# Mutating a minibinder against a TetR/AcrR regulator

The target was a TetR/AcrR family transcriptional regulator from Propionibacterium freudenreichii.

Target sequence: MTTYDATGMLIISVAIREIRRVGYRNLSLRELAARAGMTTGALYRRFSGKDELLAAAAASVGQQIVEEAQARMAGLTPTPHERLVLLGEVMSNRFEKDRELMDFLFSALPVGRFWQGVTKPDRSSPLLALTLDTLDALFGENVDHERQRELFGRPAPSCRATGC

Starting binder sequence: MSEEERRKFIRNLFSYFSEIYDDVTKKVTKEIKDDDDDDDDDDEDEIAKRIIRKMKNVAVFLAFAAKLLIFAYL

A model of the two together, with the target as the first chain:
Amino acid sequence: MTTYDATGMLIISVAIREIRRVGYRNLSLRELAARAGMTTGALYRRFSGKDELLAAAAASVGQQIVEEAQARMAGLTPTPHERLVLLGEVMSNRFEKDRELMDFLFSALPVGRFWQGVTKPDRSSPLLALTLDTLDALFGENVDHERQRELFGRPAPSCRATGC
Amino acid sequence: MSEEERRKFIRNLFSYFSEIYDDVTKKVTKEIKDDDDDDDDDDEDEIAKRIIRKMKNVAVFLAFAAKLLIFAYL
């Protein structure tokens, strides 16, 4: 996980604001630096390019979503199933209220690269960590097979009969 | 995991995610209908469009979760 100084964190927050305003495809590092009150050189001292900045912004947005989900679970002990439903609700509301930022989060970099096999999923992103932890609780190798059958509500073809 | 076992796992995954989708649909529909009882300018077309929009967003999230699961186990 990359750590940024106070100036780097400011750049990330301005980037998120700009992504909301113009979309990530239209993001200009020169305009971003100007809006942040700094030179492009200062920006490039913290970020090697647009891809690194976008990755940091995505991680920050993911953290905000995780914090919202955790707040909604405060004082509760939801099952992994209930956590996934709650995440679905949080994500749906965010797509409605914060469309450009959510399109960025799911379209721009990490999901497409995962699907194409360029990078493997990891837990460096807080949203990926929460999602993967929830999925591991439901489908991981440490989950009881009997519990998996209960959660699905129908048999897997390979496990329907003793002839599996 | 064999190719057959992987296909069966993926089919069960999509069946389970359909159940999640249905659960979220019930909650979203109830929330929107409860809001309509308090609003004078609602009509059935706008209610349906709101529900459909929210459910498209849920589908986007569930597709993301399914992709993560596939990469994690396959």
């Amino acid at each position: 996980m990359t750590t940024y100084d106070a100036t780097g964190m400011l750049i990330i927050s301005v980037a998120i604001r700009e992504i909301r305003r113009v979309g990530y495809r239209n993001l200009s590092l020169r305009e971003l630096a100007a809006r942040a009150g700094m030179t492009t050189g200062a920006l490039y001292r913290r970020f090697s390019g647009k891809d690194e900045l976008l990755a940091a912004a995505a991680a920050s947005v993911g953290q905000q979503i995780v914090e919202e989900a955790q707040a909604r679970m405060a004082g509760l002990t939801p099952t992994p199933h209930e956590r996934l439903v709650l995440l679905g609700e949080v994500m749906s509301n965010r797509f409605e209220k914060d469309r450009e930022l959510m399109d960025f989060l799911f379209s721009a970099l990490p999901v497409g690269r995962f699907w194409q096999g360029v990078t493997k999923p990891d837990r460096s992103s807080p949203l990926l960590a929460l999602t993967l932890d929830t999925l591991d609780a439901l489908f991981g190798e440490n989950v009881d097979h009997e519990r998996q059958r209960e959660l699905f509500g129908r048999p897997a073809p390979s496990c329907r009969a003793t002839g599996c | 995991m064999s190719e057959e076992e992987r296909r069966k796992f993926i089919r069960n995954l999509f069946s389970y995610f359909s159940e999640i989708y249905d659960d979220v649909t019930k909650k979203v529909t109830k929330e929107i209908k409860d809001d309509d009882d308090d609003d004078d300018d609602d009509d059935e077309d706008e209610i349906a469009k709101r529900i459909i929009r929210k459910m498209k967003n849920v589908a986007v999230f569930l597709a993301f979760a399914a992709k993560l699961l596939i990469f994690a186990y396959l």

All structures and binding effects here were computed, and none has been tested experimentally.

1. The first variant changed Leu69 to Arg in the binder's second helix. The starting design could not be placed reliably on the target, so the leucine had no known partners. Per the model, binding moved downward. The variant's placement was also uncertain, leaving the drop unexplained, and the starting design remained the current lead.

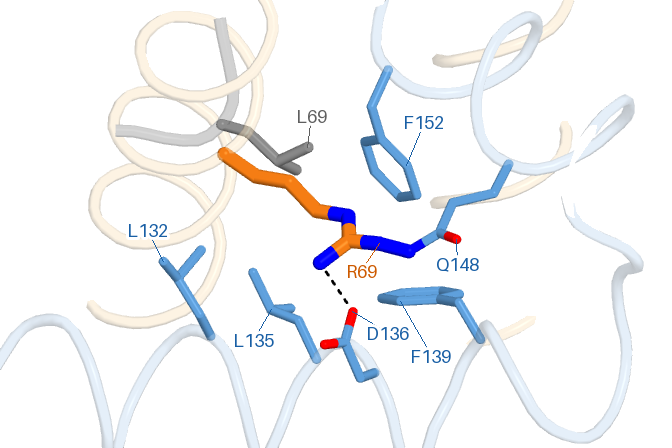
Leu69 to Arg, with the old side chain gray, the new one orange, and target residues including Leu135, Asp136 and Phe139 blue. Throughout, dashed lines are the polar contacts of just the one model drawn; the text counts only contacts that most of the models share.

2. Lys54 to Arg, Val58 to Gln and Phe64 to Leu came together in the second helix, again without known contacts. This variant lost predicted affinity. With no dependable structure, the loss could not be traced to any one mutation.

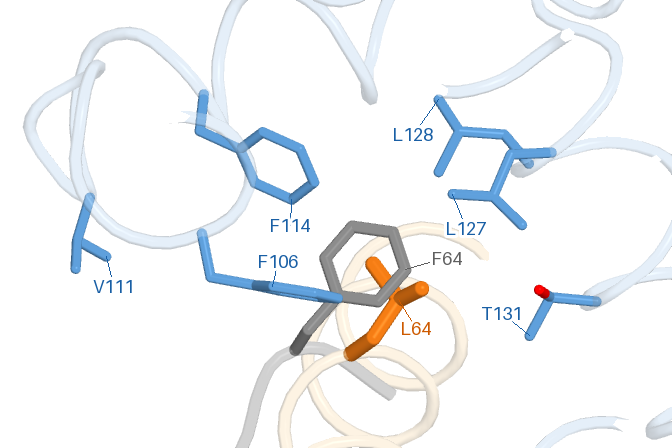
Phe64 to Leu, with target Phe106, Phe114 and Leu128.

3. Leu13 to Val shortened a first-helix side chain whose partners were unknown. The predicted call was little change in binding. The placement stayed unresolved, and leucine was kept.

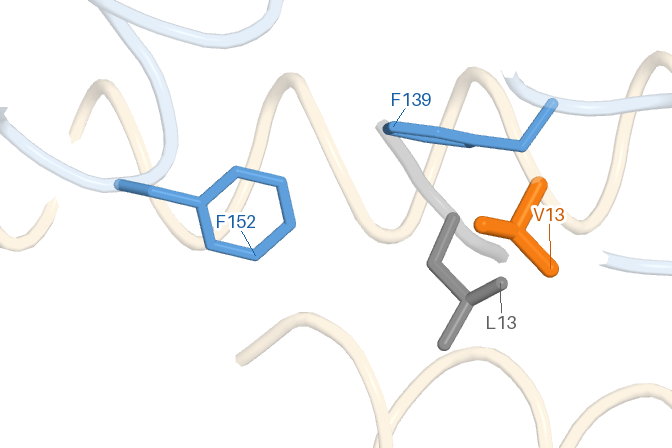
Leu13 to Val, with target Phe139 and Phe152.

4. Val58 to Glu and Lys67 to Glu added negative charge to the second helix of the still unplaced binder. The modeled interface was plausibly less stable. There were no trustworthy contacts to say why, and both mutations were dropped.

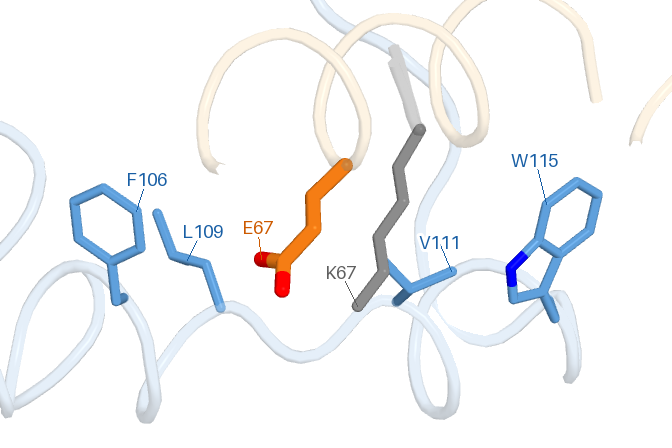
Lys67 to Glu, with target Phe106, Val111 and Trp115.

5. Lys54 to Glu reversed a second-helix charge with no established partner. Modeled binding moved neither clearly up nor down. The binder still lacked a reliable position, and lysine stayed.

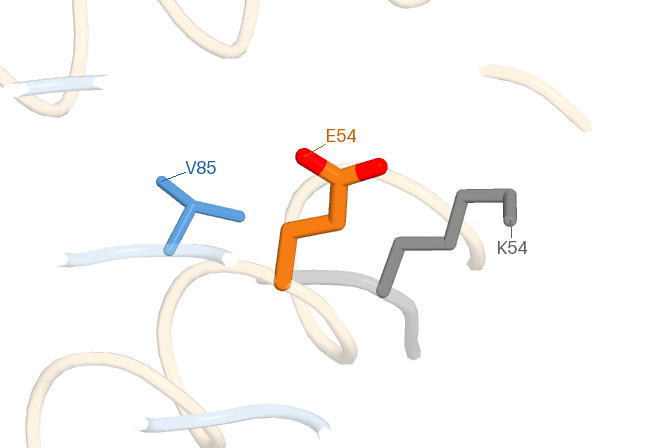
Lys54 to Glu, with target Val85 and the old binder laid onto the new pose.

6. Val58 to Met lengthened a second-helix side chain whose contacts were still undefined. The variant gained predicted affinity and became the current lead. The binder now had a credible placement, with Met58 against target Gly88 and Glu89. Glycine leaves a shallow spot on a helix, which flexible methionine may reach better than valine. The polar Gln and Glu tried earlier might suit it less, though neither was tested alone.

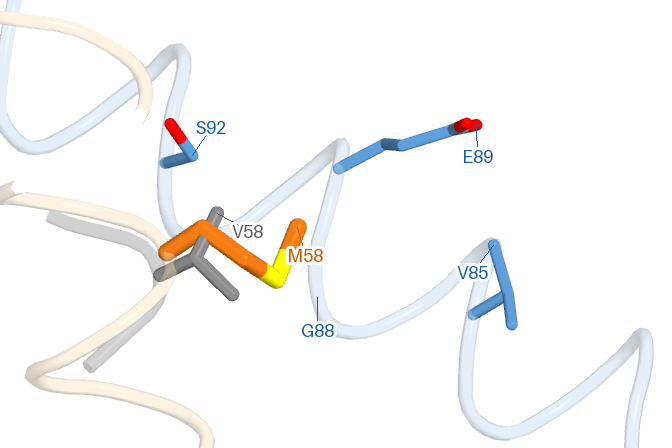
Val58 to Met, with target Gly88, Glu89 and Ser92.

7. Lys8 to Gln neutralized a first-helix residue that only grazed target Phe152 and Gly153. The prediction was sharply reduced binding. The discarded variant had no reliable placement. The positive charge may have mattered, but such faint contacts did not explain so large a loss.

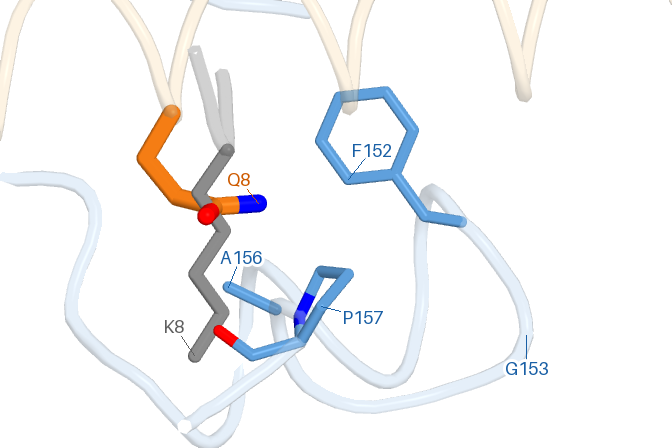
Lys8 to Gln, with target Phe152 and Gly153.

8. Asn57 to Tyr and Phe64 to Arg altered the second helix. Asn57 had touched target Phe95 and hydrogen-bonded to the Ser92 backbone, while Phe64 sat among target Phe106, Phe114, Trp115, Leu128 and Thr131. The modeled interface was plausibly far less stable. No dependable placement survived, and the pair was dropped. Burying a charge in that aromatic pocket would probably be costly, although Tyr57 could also have contributed.

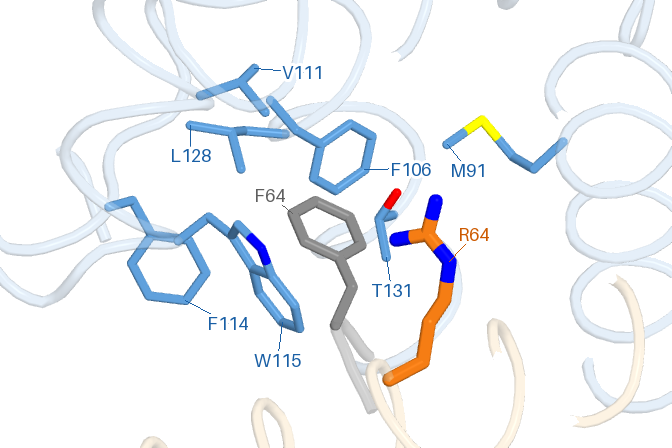
Phe64 to Arg, laid onto the earlier design's pose, with target Phe106, Phe114 and Trp115.

9. Asn12 to Asp changed a first-helix residue that lay against target Leu151 and Phe152 and hydrogen-bonded to the Leu151 backbone. Computed binding moved downward from the current lead. The placement became uncertain, and asparagine stayed. Aspartate lacks the amide that donates hydrogen bonds, which may explain the loss.

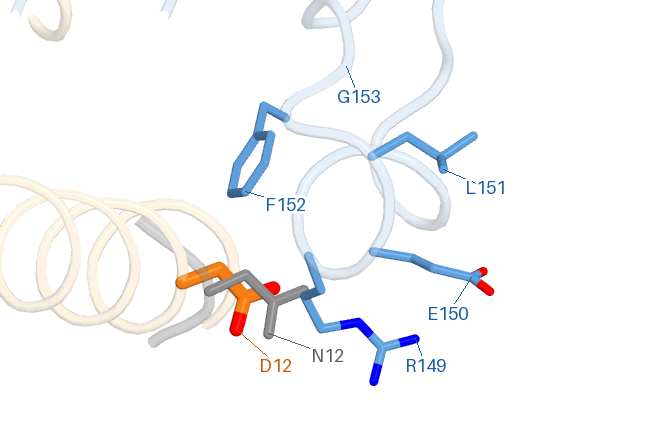
Asn12 to Asp, with target Glu150, Leu151 and Phe152.

10. Leu68 to Met and Leu69 to Ala changed second-helix neighbors. Leu68 had touched target Phe114, Pro121, Leu128, Thr131, Leu132 and Leu135, and Leu69 had touched target Leu135 and Phe139. The variant gained a great deal of predicted affinity and became the current lead. Met68 kept the same partners, while Ala69 released target Phe139. Binder Phe17 reached target Leu84, binder Tyr73 hydrogen-bonded to the target's Leu135 backbone, and binder Asn12 left target Leu151. A smaller residue beside a more flexible one may have let the helices settle better.

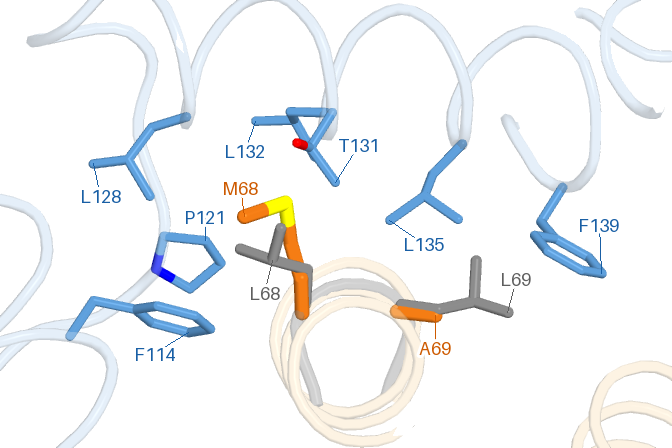
Leu68 to Met and Leu69 to Ala, with target Phe114, Leu132, Leu135 and Phe139.

11. Asn12 to Leu accompanied the second-helix mutations Lys54 to Leu and Phe71 to His. Asn12 had touched target Phe152, Lys54 had formed a salt bridge with target Glu96, and Phe71 had rested on target Pro121. The predicted call was much weaker binding. In this rejected variant, Leu12 had no steady partner, Leu54 met Glu96 without a complementary charge, and His71 still touched Pro121. Losing the salt bridge may have outweighed new hydrogen bonds elsewhere, but reversing this charge had been neutral in the starting design, so the cause remained uncertain.

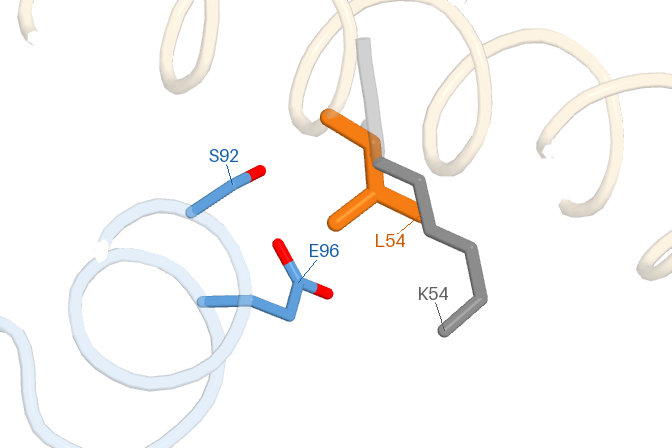
Lys54 to Leu, with target Ser92 and Glu96.

12. Asn12 to Leu returned with Met68 to Leu. Asn12 had touched target Phe152, and Met68 had spanned the target's hydrophobic patch from Phe114 to Leu135. The computed interface was plausibly less stable, so neither was kept. Leu12 met target Leu151, and Leu68 missed target Leu135. Branched leucine may have fitted less well than methionine, though its effect was not isolated.

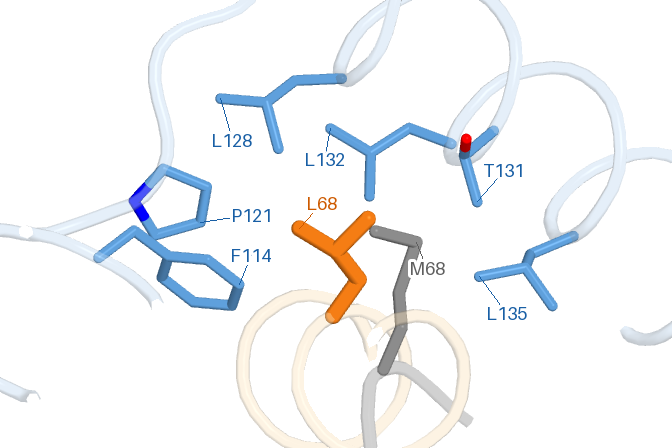
Met68 to Leu, with target Phe114, Leu128 and Leu135.

13. Arg11 to Glu, in the first helix, joined Met68 to Leu and Phe71 to His. Arg11 had no lasting target contact, Met68 occupied its hydrophobic patch, and Phe71 lay on target Pro121. Per the model, binding moved steeply downward, and the current lead held. Glu11 found no steady partner, and His71 added target Phe114, but Leu68 and binder Tyr73 lost their respective packing and hydrogen bond with target Leu135. A looser fit there was one possible cause.

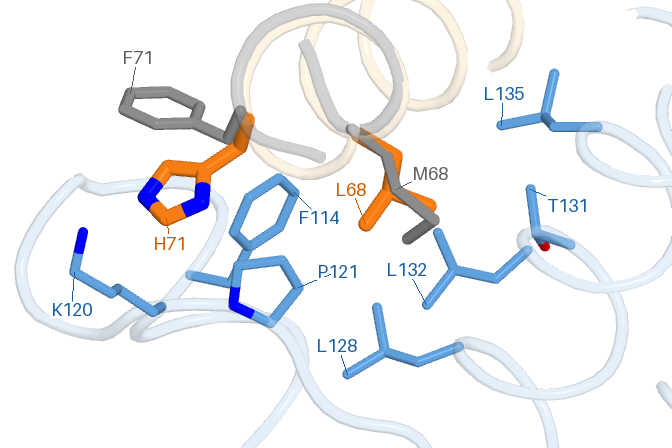
Met68 to Leu and Phe71 to His, with target Phe114, Pro121 and Leu135.

14. Glu5 to Phe, Phe9 to Ile and Tyr16 to Arg all fell in the first helix. Glu5 had no steady partner, Phe9 brushed target Phe139, and Tyr16 hydrogen-bonded to target His81 while touching Leu138 and Phe139. The variant lost much predicted affinity and was discarded. Phe5 reached target Val143, Ile9 made no lasting contact, and Arg16 lost His81. The binder shifted, breaking its Lys54 salt bridge to target Glu96. Arginine may have suited the hydrophobic surface poorly, though the mutations could not be separated.

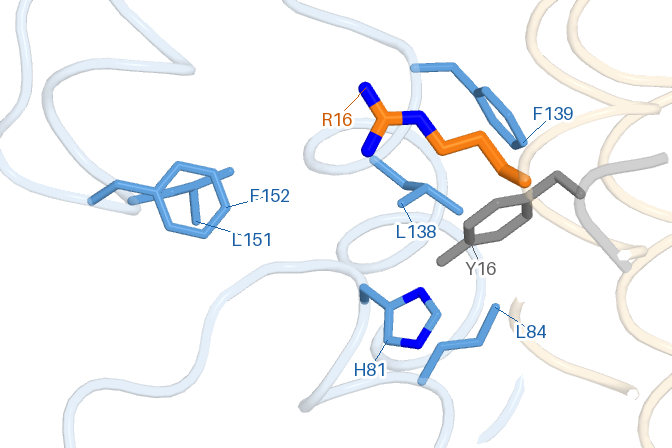
Tyr16 to Arg, with target His81, Leu138 and Phe139.

15. Asn12 to Leu and Val24 to Phe in the first helix came with Ala72 to Thr in the second. Asn12 had touched target Phe152, Val24 had skimmed target Val85, and Ala72 had just reached target Pro121 and Leu132. The modeled interface was plausibly more stable, making this the current lead. The binder shifted, placing Leu12 on target Phe139, Phe24 on target Glu89 and Ser92, and Thr72 on target Leu132. Binder Phe17 and Ile20 gained packing, while binder Tyr16 left target His81. Larger side chains probably filled loose spots. Leu12 had also appeared in losing variants, so any benefit from it may depend on context.

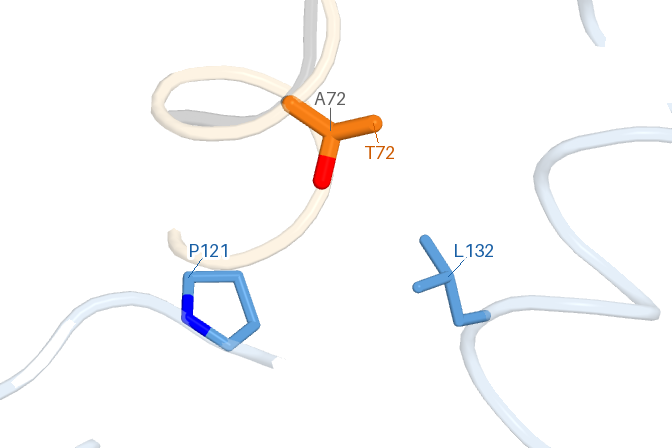
Ala72 to Thr, with target Pro121 and Leu132.

16. Phe61 to Asn, Lys67 to Arg and Phe71 to Val changed the second helix. Phe61 had nestled among target Leu84, Leu87, Gly88 and Met91. Lys67 had hydrogen-bonded to the target backbone at Phe114 and Trp115, and Phe71 had covered target Pro121. The prediction was greatly reduced binding. The variant could not be placed reliably and was dropped. Removing both aromatic rings likely sacrificed hydrophobic packing, though no mutation was tested alone.

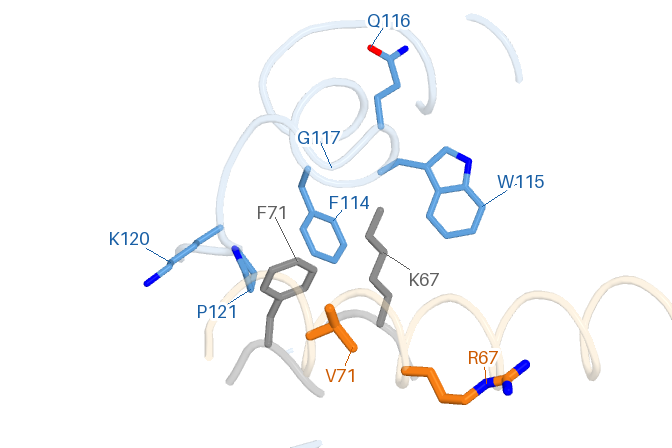
Lys67 to Arg and Phe71 to Val, laid onto the earlier design's pose, with target Phe114, Trp115 and Pro121.

The best design overall was variant 15, predicted to bind far better than the start. It carried Asn12 to Leu, Val24 to Phe, Val58 to Met, Leu68 to Met, Leu69 to Ala and Ala72 to Thr.

Final binder sequence: MSEEERRKFIRLLFSYFSEIYDDFTKKVTKEIKDDDDDDDDDDEDEIAKRIIRKMKNMAVFLAFAAKMAIFTYL

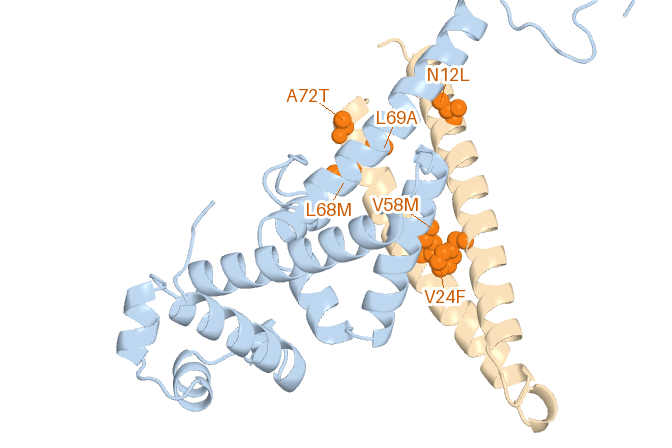
The final complex, with the target pale blue, the binder pale orange, and side chains that differ from the start as orange spheres.

For this target, the predictions favored a broad hydrophobic face across both binder helices. On the second, that meant methionine at 58 over target Gly88, aromatic rings at 61 and 64 against the target's Leu84 and Phe114 patches, and flexible Met68 paired with small Ala69. On the first, Leu12, Tyr16 and Phe17 gathered around target Phe139, with Ile20 and Phe24 extending the packing.

The favored design bordered this face with polar contacts. Binder Lys8, Lys27 and Lys54 formed salt bridges with target Glu150, Glu89 and Glu96, respectively, while binder Lys67 and Tyr73 hydrogen-bonded to the target backbone. The predictions disfavored Gln at binder position 8, Asp at 12 and Arg at 69. They also went against polar or charged replacements at 16, 58, 61, 64 and 71, though that evidence came only from combined mutations.